# Swapping side chains on a nanobody against a DUF7718 protein

The target is a DUF7718 domain-containing protein from a Euryarchaeota archaeon.

Target sequence: MEEAERQTVWLRKTERVDSLRIIRDGRVRFYSYTYRVKDRGRWKPVVRWDNYDSQPHVDKYDENGGLIEQRPAMAKELKEVVHLATIFRRNLMAMDLAEL

Starting nanobody, numbered sequentially along the chain: QVQLQESGGGLVMTGGSLRLSCAVSGRYTRLDAMAWFRQAPGKEREFVSGMDLFDGSTYSADSVKDRFTISRDKTKNTVYLQMNSLKPEDTAVYYCAAVHVVDWDTLFREDGFDYWGQGTQVTVSS

Folding the sequences together gives this model.
Amino acid sequence: MEEAERQTVWLRKTERVDSLRIIRDGRVRFYSYTYRVKDRGRWKPVVRWDNYDSQPHVDKYDENGGLIEQRPAMAKELKEVVHLATIFRRNLMAMDLAEL
Amino acid sequence: QVQLQESGGGLVMTGGSLRLSCAVSGRYTRLDAMAWFRQAPGKEREFVSGMDLFDGSTYSADSVKDRFTISRDKTKNTVYLQMNSLKPEDTAVYYCAAVHVVDWDTLFREDGFDYWGQGTQVTVSS
Repeated sequence: MEEAERQTVWLRKTERVDSLRIIRDGRVRFYSYTYRVKDRGRWKPVVRWDNYDSQPHVDKYDENGGLIEQRPAMAKELKEVVHLATIFRRNLMAMDLAEL
Repeated sequence: QVQLQESGGGLVMTGGSLRLSCAVSGRYTRLDAMAWFRQAPGKEREFVSGMDLFDGSTYSADSVKDRFTISRDKTKNTVYLQMNSLKPEDTAVYYCAAVHVVDWDTLFREDGFDYWGQGTQVTVSS
């Protein structure tokens, strides 16, 4: 049985991690975890970790929502992504994707 | 980056059908959502129908949900809008829109999409 699960983890009023997972047979088959910041009244993605369309990878976005970099990465759990977002916050935009 | 190209517009009689296509090309074409919007002369652009490309869920405006169906062909990287039982009030320029990372707070709103096609004209005559 396959189920979609959506969740938002609030870090503060202007920062959050959005989670989408597809659960199959009791385990996460596909995931998408997006760190978002509120900028000028809009929620903008900064970095996303997911495995939906290929091998696990991490993606970086510009201020206009464009995908500017994508790199293979180790699979992650939501708690790891929340931890990274908590520590680095808005600095994730400036980080080299190899460090994530 | 991502480029969207609409096709399939034209002139059709009331009660007729049309199928619009939106082809996706360019670099980094993974998208979370795609949608159709339309704009009649003198009116604001409005949501018509959309699809969450992650789980396949579809959504349509109340005014069209019994008549229009959004679908996709994963192998062709293309999204379609099947429009049946067309009415003169459906006359508009139809735009394909897409976004890499969907935001639940802006789903089906114009500001929730980052890429736009140039539009295709649909004209429904009496």

Nothing here was measured in a lab: every structure and every effect on binding is a model's prediction.

## The CDR2 and CDR3 loops

The first trial paired Trp104Phe with Asp114Asn, both in CDR3, and ranked lower than the starting design. Trp104 had rested against the target's Arg6, while Asp114 only grazed the target's Asn64 and Gly65. The variant could not be placed on the target with confidence, so there were no new contacts to explain the drop. The starting design remained the template, the best design so far and the base for the next swaps.

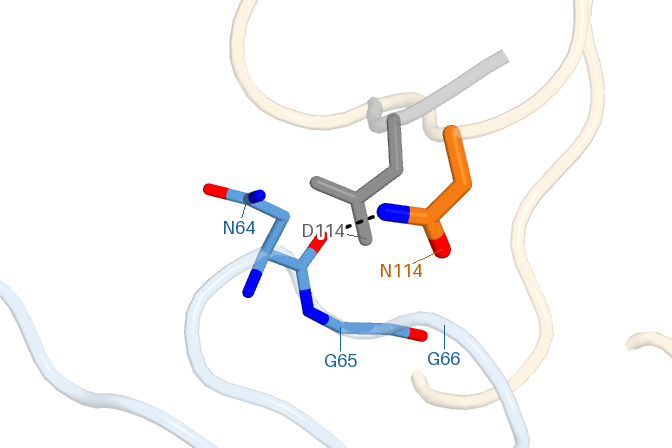
Asp114Asn beside target Asn64, Gly65 and Gly66, with the old side chain in gray, the new one in orange and target residues in blue. Here and below, any dashes link polar atoms that lie close in one sampled model; the discussion ignores those that don't recur across predictions.

Phe54Tyr in CDR2 and Asp111Gly in CDR3 were together computed to be unfavorable. Phe54 had packed against the target's Leu20, Ile22 and Tyr52, with a backbone hydrogen bond to Tyr52, and Asp111 had leaned on the target's Arg42. No reliable pose emerged. A hydroxyl may fit poorly in that largely hydrophobic patch, though glycine could also have loosened CDR3.

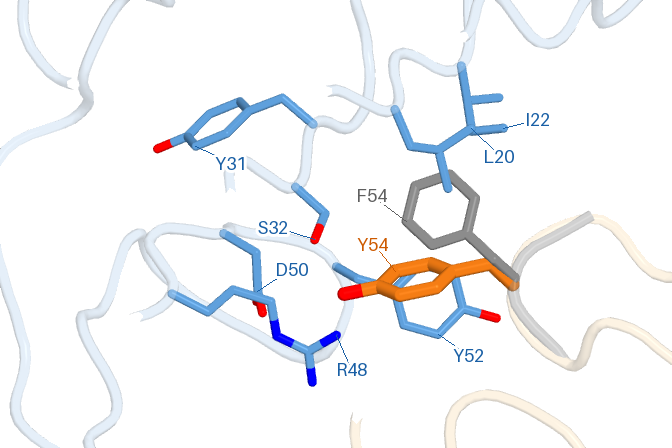
Phe54Tyr with target residues including Leu20, Ile22 and Tyr52.

Combining Leu53Asp in CDR2 with Trp104Phe was predicted to boost binding greatly. Leu53 had only brushed the target's Tyr52, whereas the binder's new Asp53 made a backbone hydrogen bond to it. Phe104 packed on the target's Arg6 as tryptophan had, and an aromatic face is a natural partner for arginine's flat, charged end. Farther along CDR3, Asp111 gained a backbone hydrogen bond to the target's Arg42, and Asp114 formed a salt bridge with the same arginine. Neither swap could take sole credit, and both entered the template.

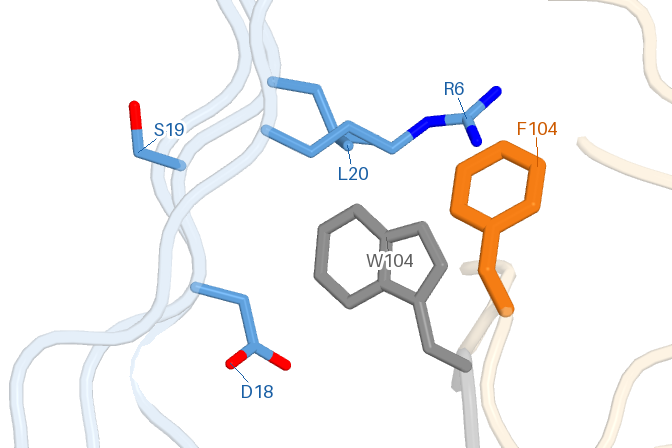
Trp104Phe near target Arg6, Asp18, Ser19 and Leu20.

## The charged patch and the hydrophobic patch

Arg30Lys in CDR1, made alongside Asp114Asn, ranked lower than the new template. Like arginine, Lys30 formed salt bridges with the target's Asp50 and Asp53 while sitting near the like charge of its Arg48. It also packed on the target's Tyr52 and hydrogen-bonded to His57, and the binder's Phe54 picked up the target's Phe30.

Asn114, however, gave up the salt bridge to the target's Arg42 for a hydrogen bond to the backbone of Asn64 and packing on Gly65. The binder's Asp111 lost its bond to Arg42 too. That weakened hold may have mattered in this setting, but the swaps were not tested apart.

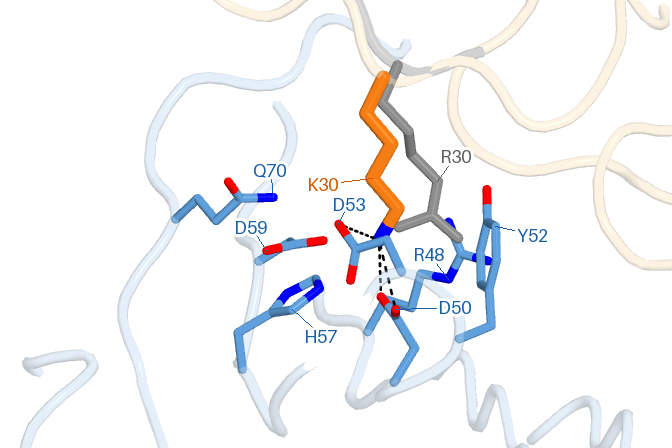
Arg30Lys among target residues including Arg48, Asp50, Tyr52, Asp53 and His57.

A trial of Phe54Tyr with Asp105Pro in CDR3 was predicted to be strongly deleterious. In the template, Phe54 lay against the target's Leu20, Ser32 and Tyr52, and Asp105 was just within reach of the target's Arg16. The variant had no dependable pose. Besides the added hydroxyl, proline was a plausible culprit, since it restricts the backbone and here removed an acid near an arginine.

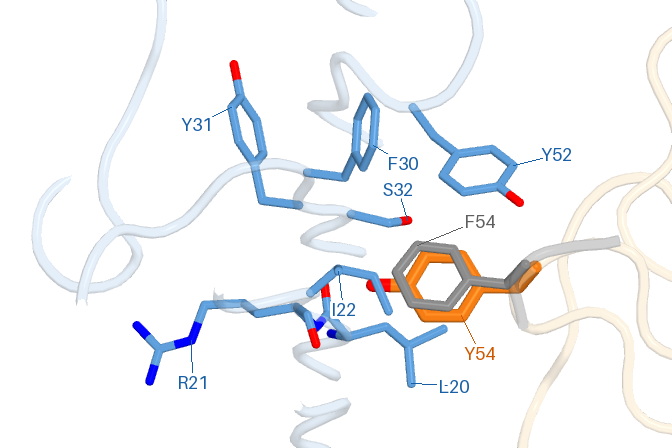
Phe54Tyr laid onto the earlier design's pose, near target Leu20, Ile22, Phe30, Ser32 and Tyr52.

Arg30Ile plus Asp103Leu in CDR3 ranked far lower. Arg30 had paired with the target's Asp50 and Asp53. Asp103 had formed a salt bridge with the target's Arg16 and packed on Arg36, despite the like charge of Asp18 nearby. Hydrophobic replacements can make none of those charge pairs, which may be why the model found no convincing complex.

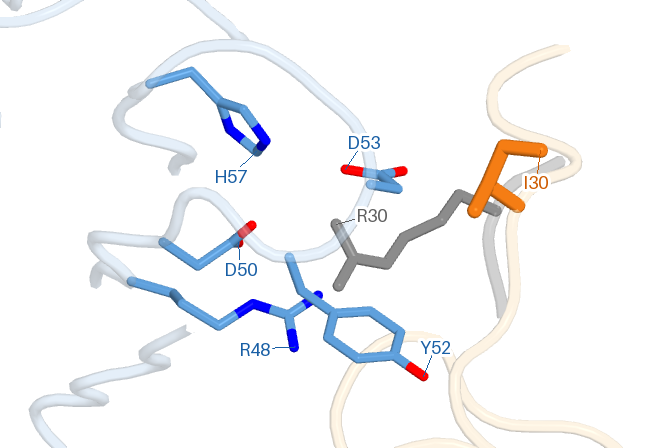
Arg30Ile laid onto the earlier design's pose, with target Arg48, Asp50, Tyr52, Asp53 and His57.

Phe54Tyr came up again with Asp103Tyr, and the pair was predicted to diminish binding sharply. The swaps altered the ring against the target's Leu20 and Tyr52 and removed the acid facing its Arg16, and the pose was again uncertain. Tyr54 had now fared poorly with three different partners, which cast suspicion on it without isolating its effect.

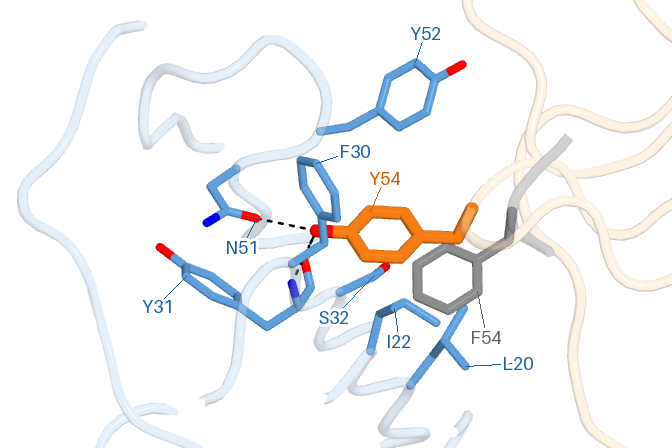
Phe54Tyr near target residues including Leu20, Ile22, Phe30 and Tyr52.

## CDR3 on the target's strands, and the flanking loops

Val101Asp and Phe104Tyr, both in CDR3, were computed to be highly unfavorable. Val101 had nestled among the target's Thr34, Pro45, Arg48 and Tyr61, and Phe104 had covered the target's Arg6. The variant's placement was too uncertain to read. Even with an arginine nearby, aspartate would probably pay heavily for shedding water in such a snug site, although the hydroxyl at 104 could have contributed.

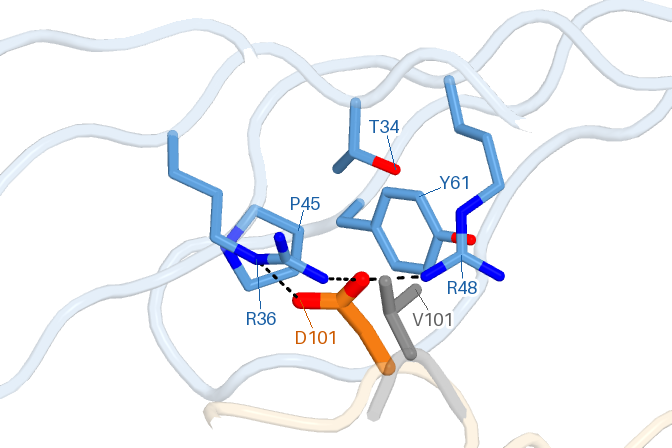
Val101Asp amid target Thr34, Arg36, Pro45, Arg48 and Tyr61.

With Tyr28Ser in CDR1 and Tyr59Glu in CDR2, the design ranked lower. Tyr28 had packed on the target's Leu67, and Tyr59 had skimmed the target's Arg6. Neither replacement held a lasting contact. The binder's Asp105 gained a salt bridge to the target's Arg16, but that apparently did not make up for the lost rings.

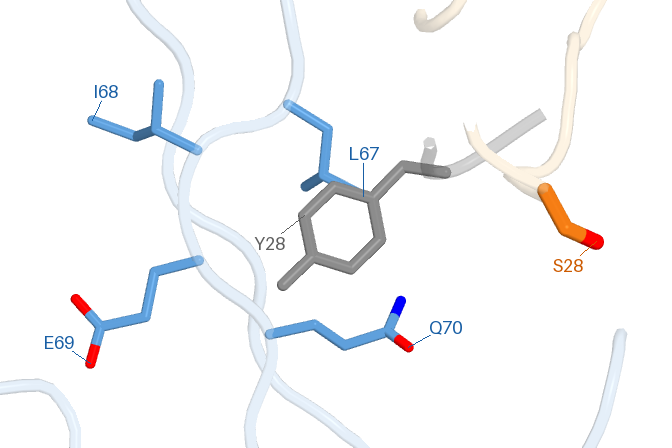
Tyr28Ser next to target Leu67, Ile68, Glu69 and Gln70.

The CDR3 pair Phe104Asn and Phe113Leu was predicted to be severely deleterious, and it yielded no trustworthy pose. Asparagine offers little of the broad surface that Phe104 had laid on the target's Arg6. Phe113 had hardly reached the target's Arg42, but it may have helped support its own loop, so either loss could have mattered.

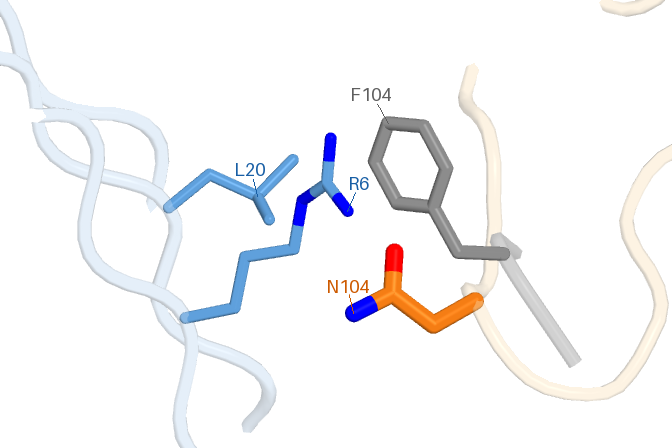
Phe104Asn laid onto the earlier design's pose, beside target Arg6 and Leu20.

## Around the target's Tyr52 and Leu67

Arg30Lys together with Asp52Leu in CDR2 was predicted to be beneficial. Lys30 kept the salt bridge to the target's Asp50, stayed near Arg48 and packed on Tyr52 and Asp53, though it no longer formed a salt bridge with the latter. The binder's Asp52 had paired with the target's Arg6 in the starting design, but by now it had no persistent contact, and neither did Leu52.

Elsewhere, the binder's Asp105 gained a salt bridge to the target's Arg16, while the binder's Asp53 and Phe54 lost their backbone hydrogen bonds to the target's Tyr52. These mixed changes did not clearly explain the gain. Both swaps were carried forward.

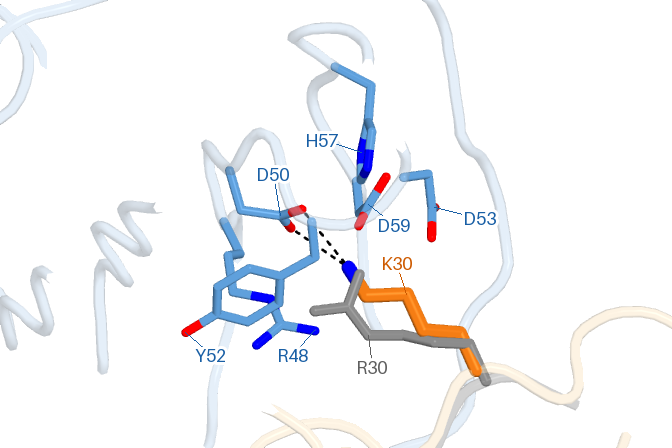
Arg30Lys with target Arg48, Asp50, Tyr52, Asp53, His57 and Asp59.

Tyr28Trp with Asp111Tyr was predicted to be about neutral. The larger Trp28 spread from the target's Leu67 onto Ile68 and Glu69. Tyr111 packed on the target's Arg42 but lacked the backbone hydrogen bond that Asp111 had made, and the binder's Lys30 was no longer close to the target's Arg48. Gains and losses may have canceled, and the template stayed as it was.

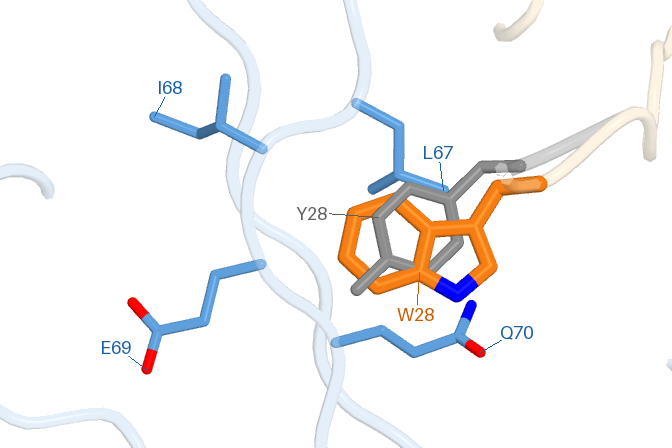
Tyr28Trp alongside target Leu67, Ile68, Glu69 and Gln70.

His100Tyr in CDR3, coupled with a return to tryptophan through Phe104Trp, was computed to be unfavorable. Tyr100 preserved histidine's backbone hydrogen bond to the target's Arg48 and its packing on Tyr61, Gly66 and Leu67. Trp104 touched the target's Leu20 as well as Arg6. The binder's Gln1 also reached the target's Gly66, and Lys30 paired with the target's Asp53 while moving away from Arg48. Nothing in these contacts accounted for the decline.

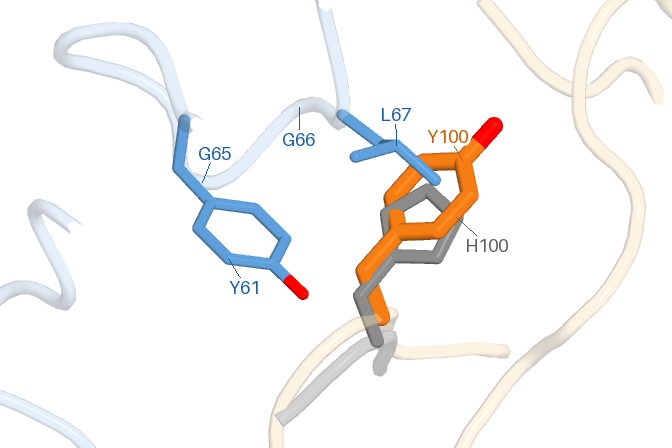
His100Tyr by target Tyr61, Gly65, Gly66 and Leu67.

## The center of the interface

Val101Tyr and Asp103Trp ranked far below the template. No credible pose remained. Tyrosine was probably too large for valine's niche between the target's Thr34, Pro45, Arg48 and Tyr61, and tryptophan could not replace the salt bridge to its Arg16. Every variant lacking Asp103 had fared much worse, though always with a second swap present.

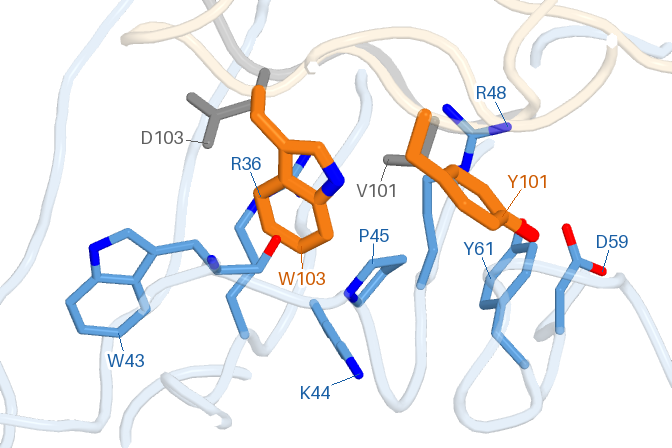
Val101Tyr and Asp103Trp laid onto the earlier design's pose, near target residues including Arg36, Pro45, Arg48 and Tyr61.

Introducing Lys30His and His100Trp was predicted to diminish binding substantially. His30, shorter than lysine and mostly uncharged, still packed on the target's Tyr52 but lost the salt bridge to Asp50. Trp100 kept the target's Gly66 and Leu67 while losing Tyr61 and the backbone hydrogen bond to Arg48. The binder's Tyr28 also came off Leu67. Both the missing charge and a bulky ring disturbing its neighbors were plausible causes.

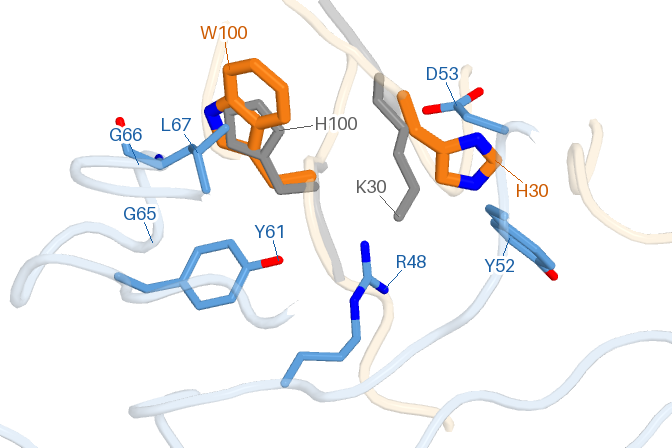
His100Trp and Lys30His with target residues including Arg48, Tyr52, Tyr61, Gly66 and Leu67.

## The rim of the interface and the target's Arg6

Asp53Leu, which restored the original CDR2 residue, was combined with Asp114Asn, and the design ranked higher. The binder's Asp53 no longer had a stable contact, and Leu53 only brushed the target's Tyr52. Asn114 again traded the salt bridge with the target's Arg42 for a hydrogen bond to the backbone of Asn64.

Other binder residues gained partners on the target: Lys30 formed a salt bridge with Asp59, Leu31 made a backbone hydrogen bond to Tyr52, and Phe54 packed on Phe30. Asn114 had appeared in two lower-ranking variants, so its value seemed to depend on the surrounding sequence. Both swaps joined the template.

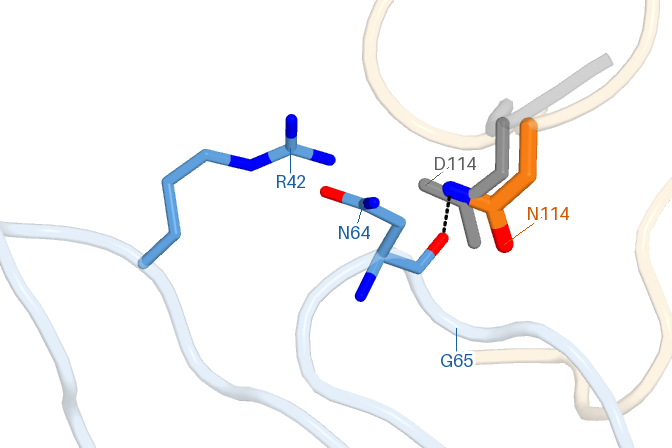
Asp114Asn near target Arg42, Asn64 and Gly65.

Asp55Ser in CDR2 plus Phe104Trp was predicted to be deleterious. Asp55 had packed on the target's Ile22, whereas the smaller serine made only glancing contact with the target's Glu2 and Phe30. Trp104 touched the target's Arg6 and Leu20, just as Phe104 did in this template. The lost packing may have cost something. Both returns to tryptophan also ranked lower, hinting that the smaller ring fit better, though neither isolated it.

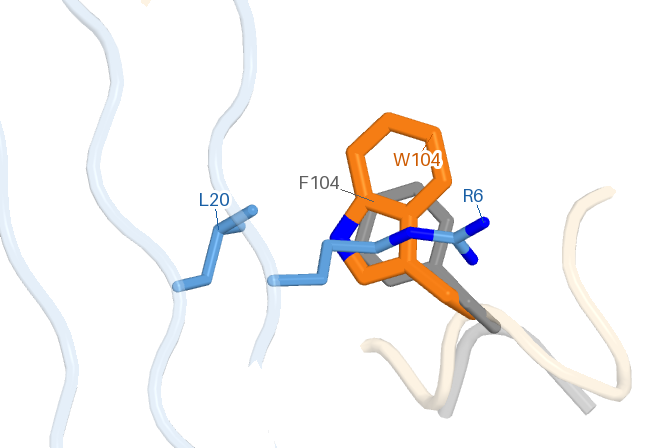
Phe104Trp against target Arg6 and Leu20.

## What this target wants from a binder

The best design overall was the template left by Asp53Leu and Asp114Asn. It differed from the start by Arg30Lys, Asp52Leu, Trp104Phe and Asp114Asn, ranked far higher, and had a confidently predicted interface.

Its sequence: QVQLQESGGGLVMTGGSLRLSCAVSGRYTKLDAMAWFRQAPGKEREFVSGMLLFDGSTYSADSVKDRFTISRDKTKNTVYLQMNSLKPEDTAVYYCAAVHVVDFDTLFREDGFNYWGQGTQVTVSS

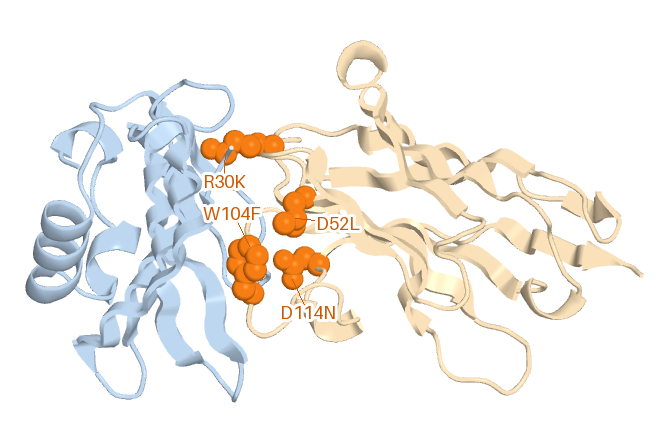
The whole final complex, with the target in pale blue, the binder in pale orange and side chains that differ from the start as orange spheres.

Because the swaps came in pairs, preferences at single positions are inferences. In CDR3, the predictions favor a compact hydrophobic Val101 among the target's Thr34, Pro45, Arg48 and Tyr61, and His100 against its Tyr61, Gly66 and Leu67. They favor acids at binder positions 103 and 105, facing the target's Arg16, and phenylalanine at 104, over its Arg6 and Leu20. Backbone hydrogen bonds from the binder's Val102 to the target's Arg36, and from Asp111 to Arg42, also held the loop in the model.

In CDR1, the predictions favor an aromatic residue at 28 by the target's Leu67 and a long, positive side chain at 30 by its Asp50. In CDR2, they favor Phe54 on the target's Leu20, Ile22, Phe30 and Tyr52. Two untested charge pairs also featured in the best design: the binder's Asp32 with the target's Arg48, and the framework's Lys74 with the target's Asp53. Binder positions 53 and 114 appeared to depend on context, and Leu52 was kept without making a steady contact.

The predictions argue against removing the charge at binder positions 30 or 103, placing an acid or a large ring at 101, enlarging His100, adding a hydroxyl at 54, or losing the ring at 28 or 104. Extra contacts alone were a poor guide, since the larger rings that gained them brought no predicted improvement in these pairings.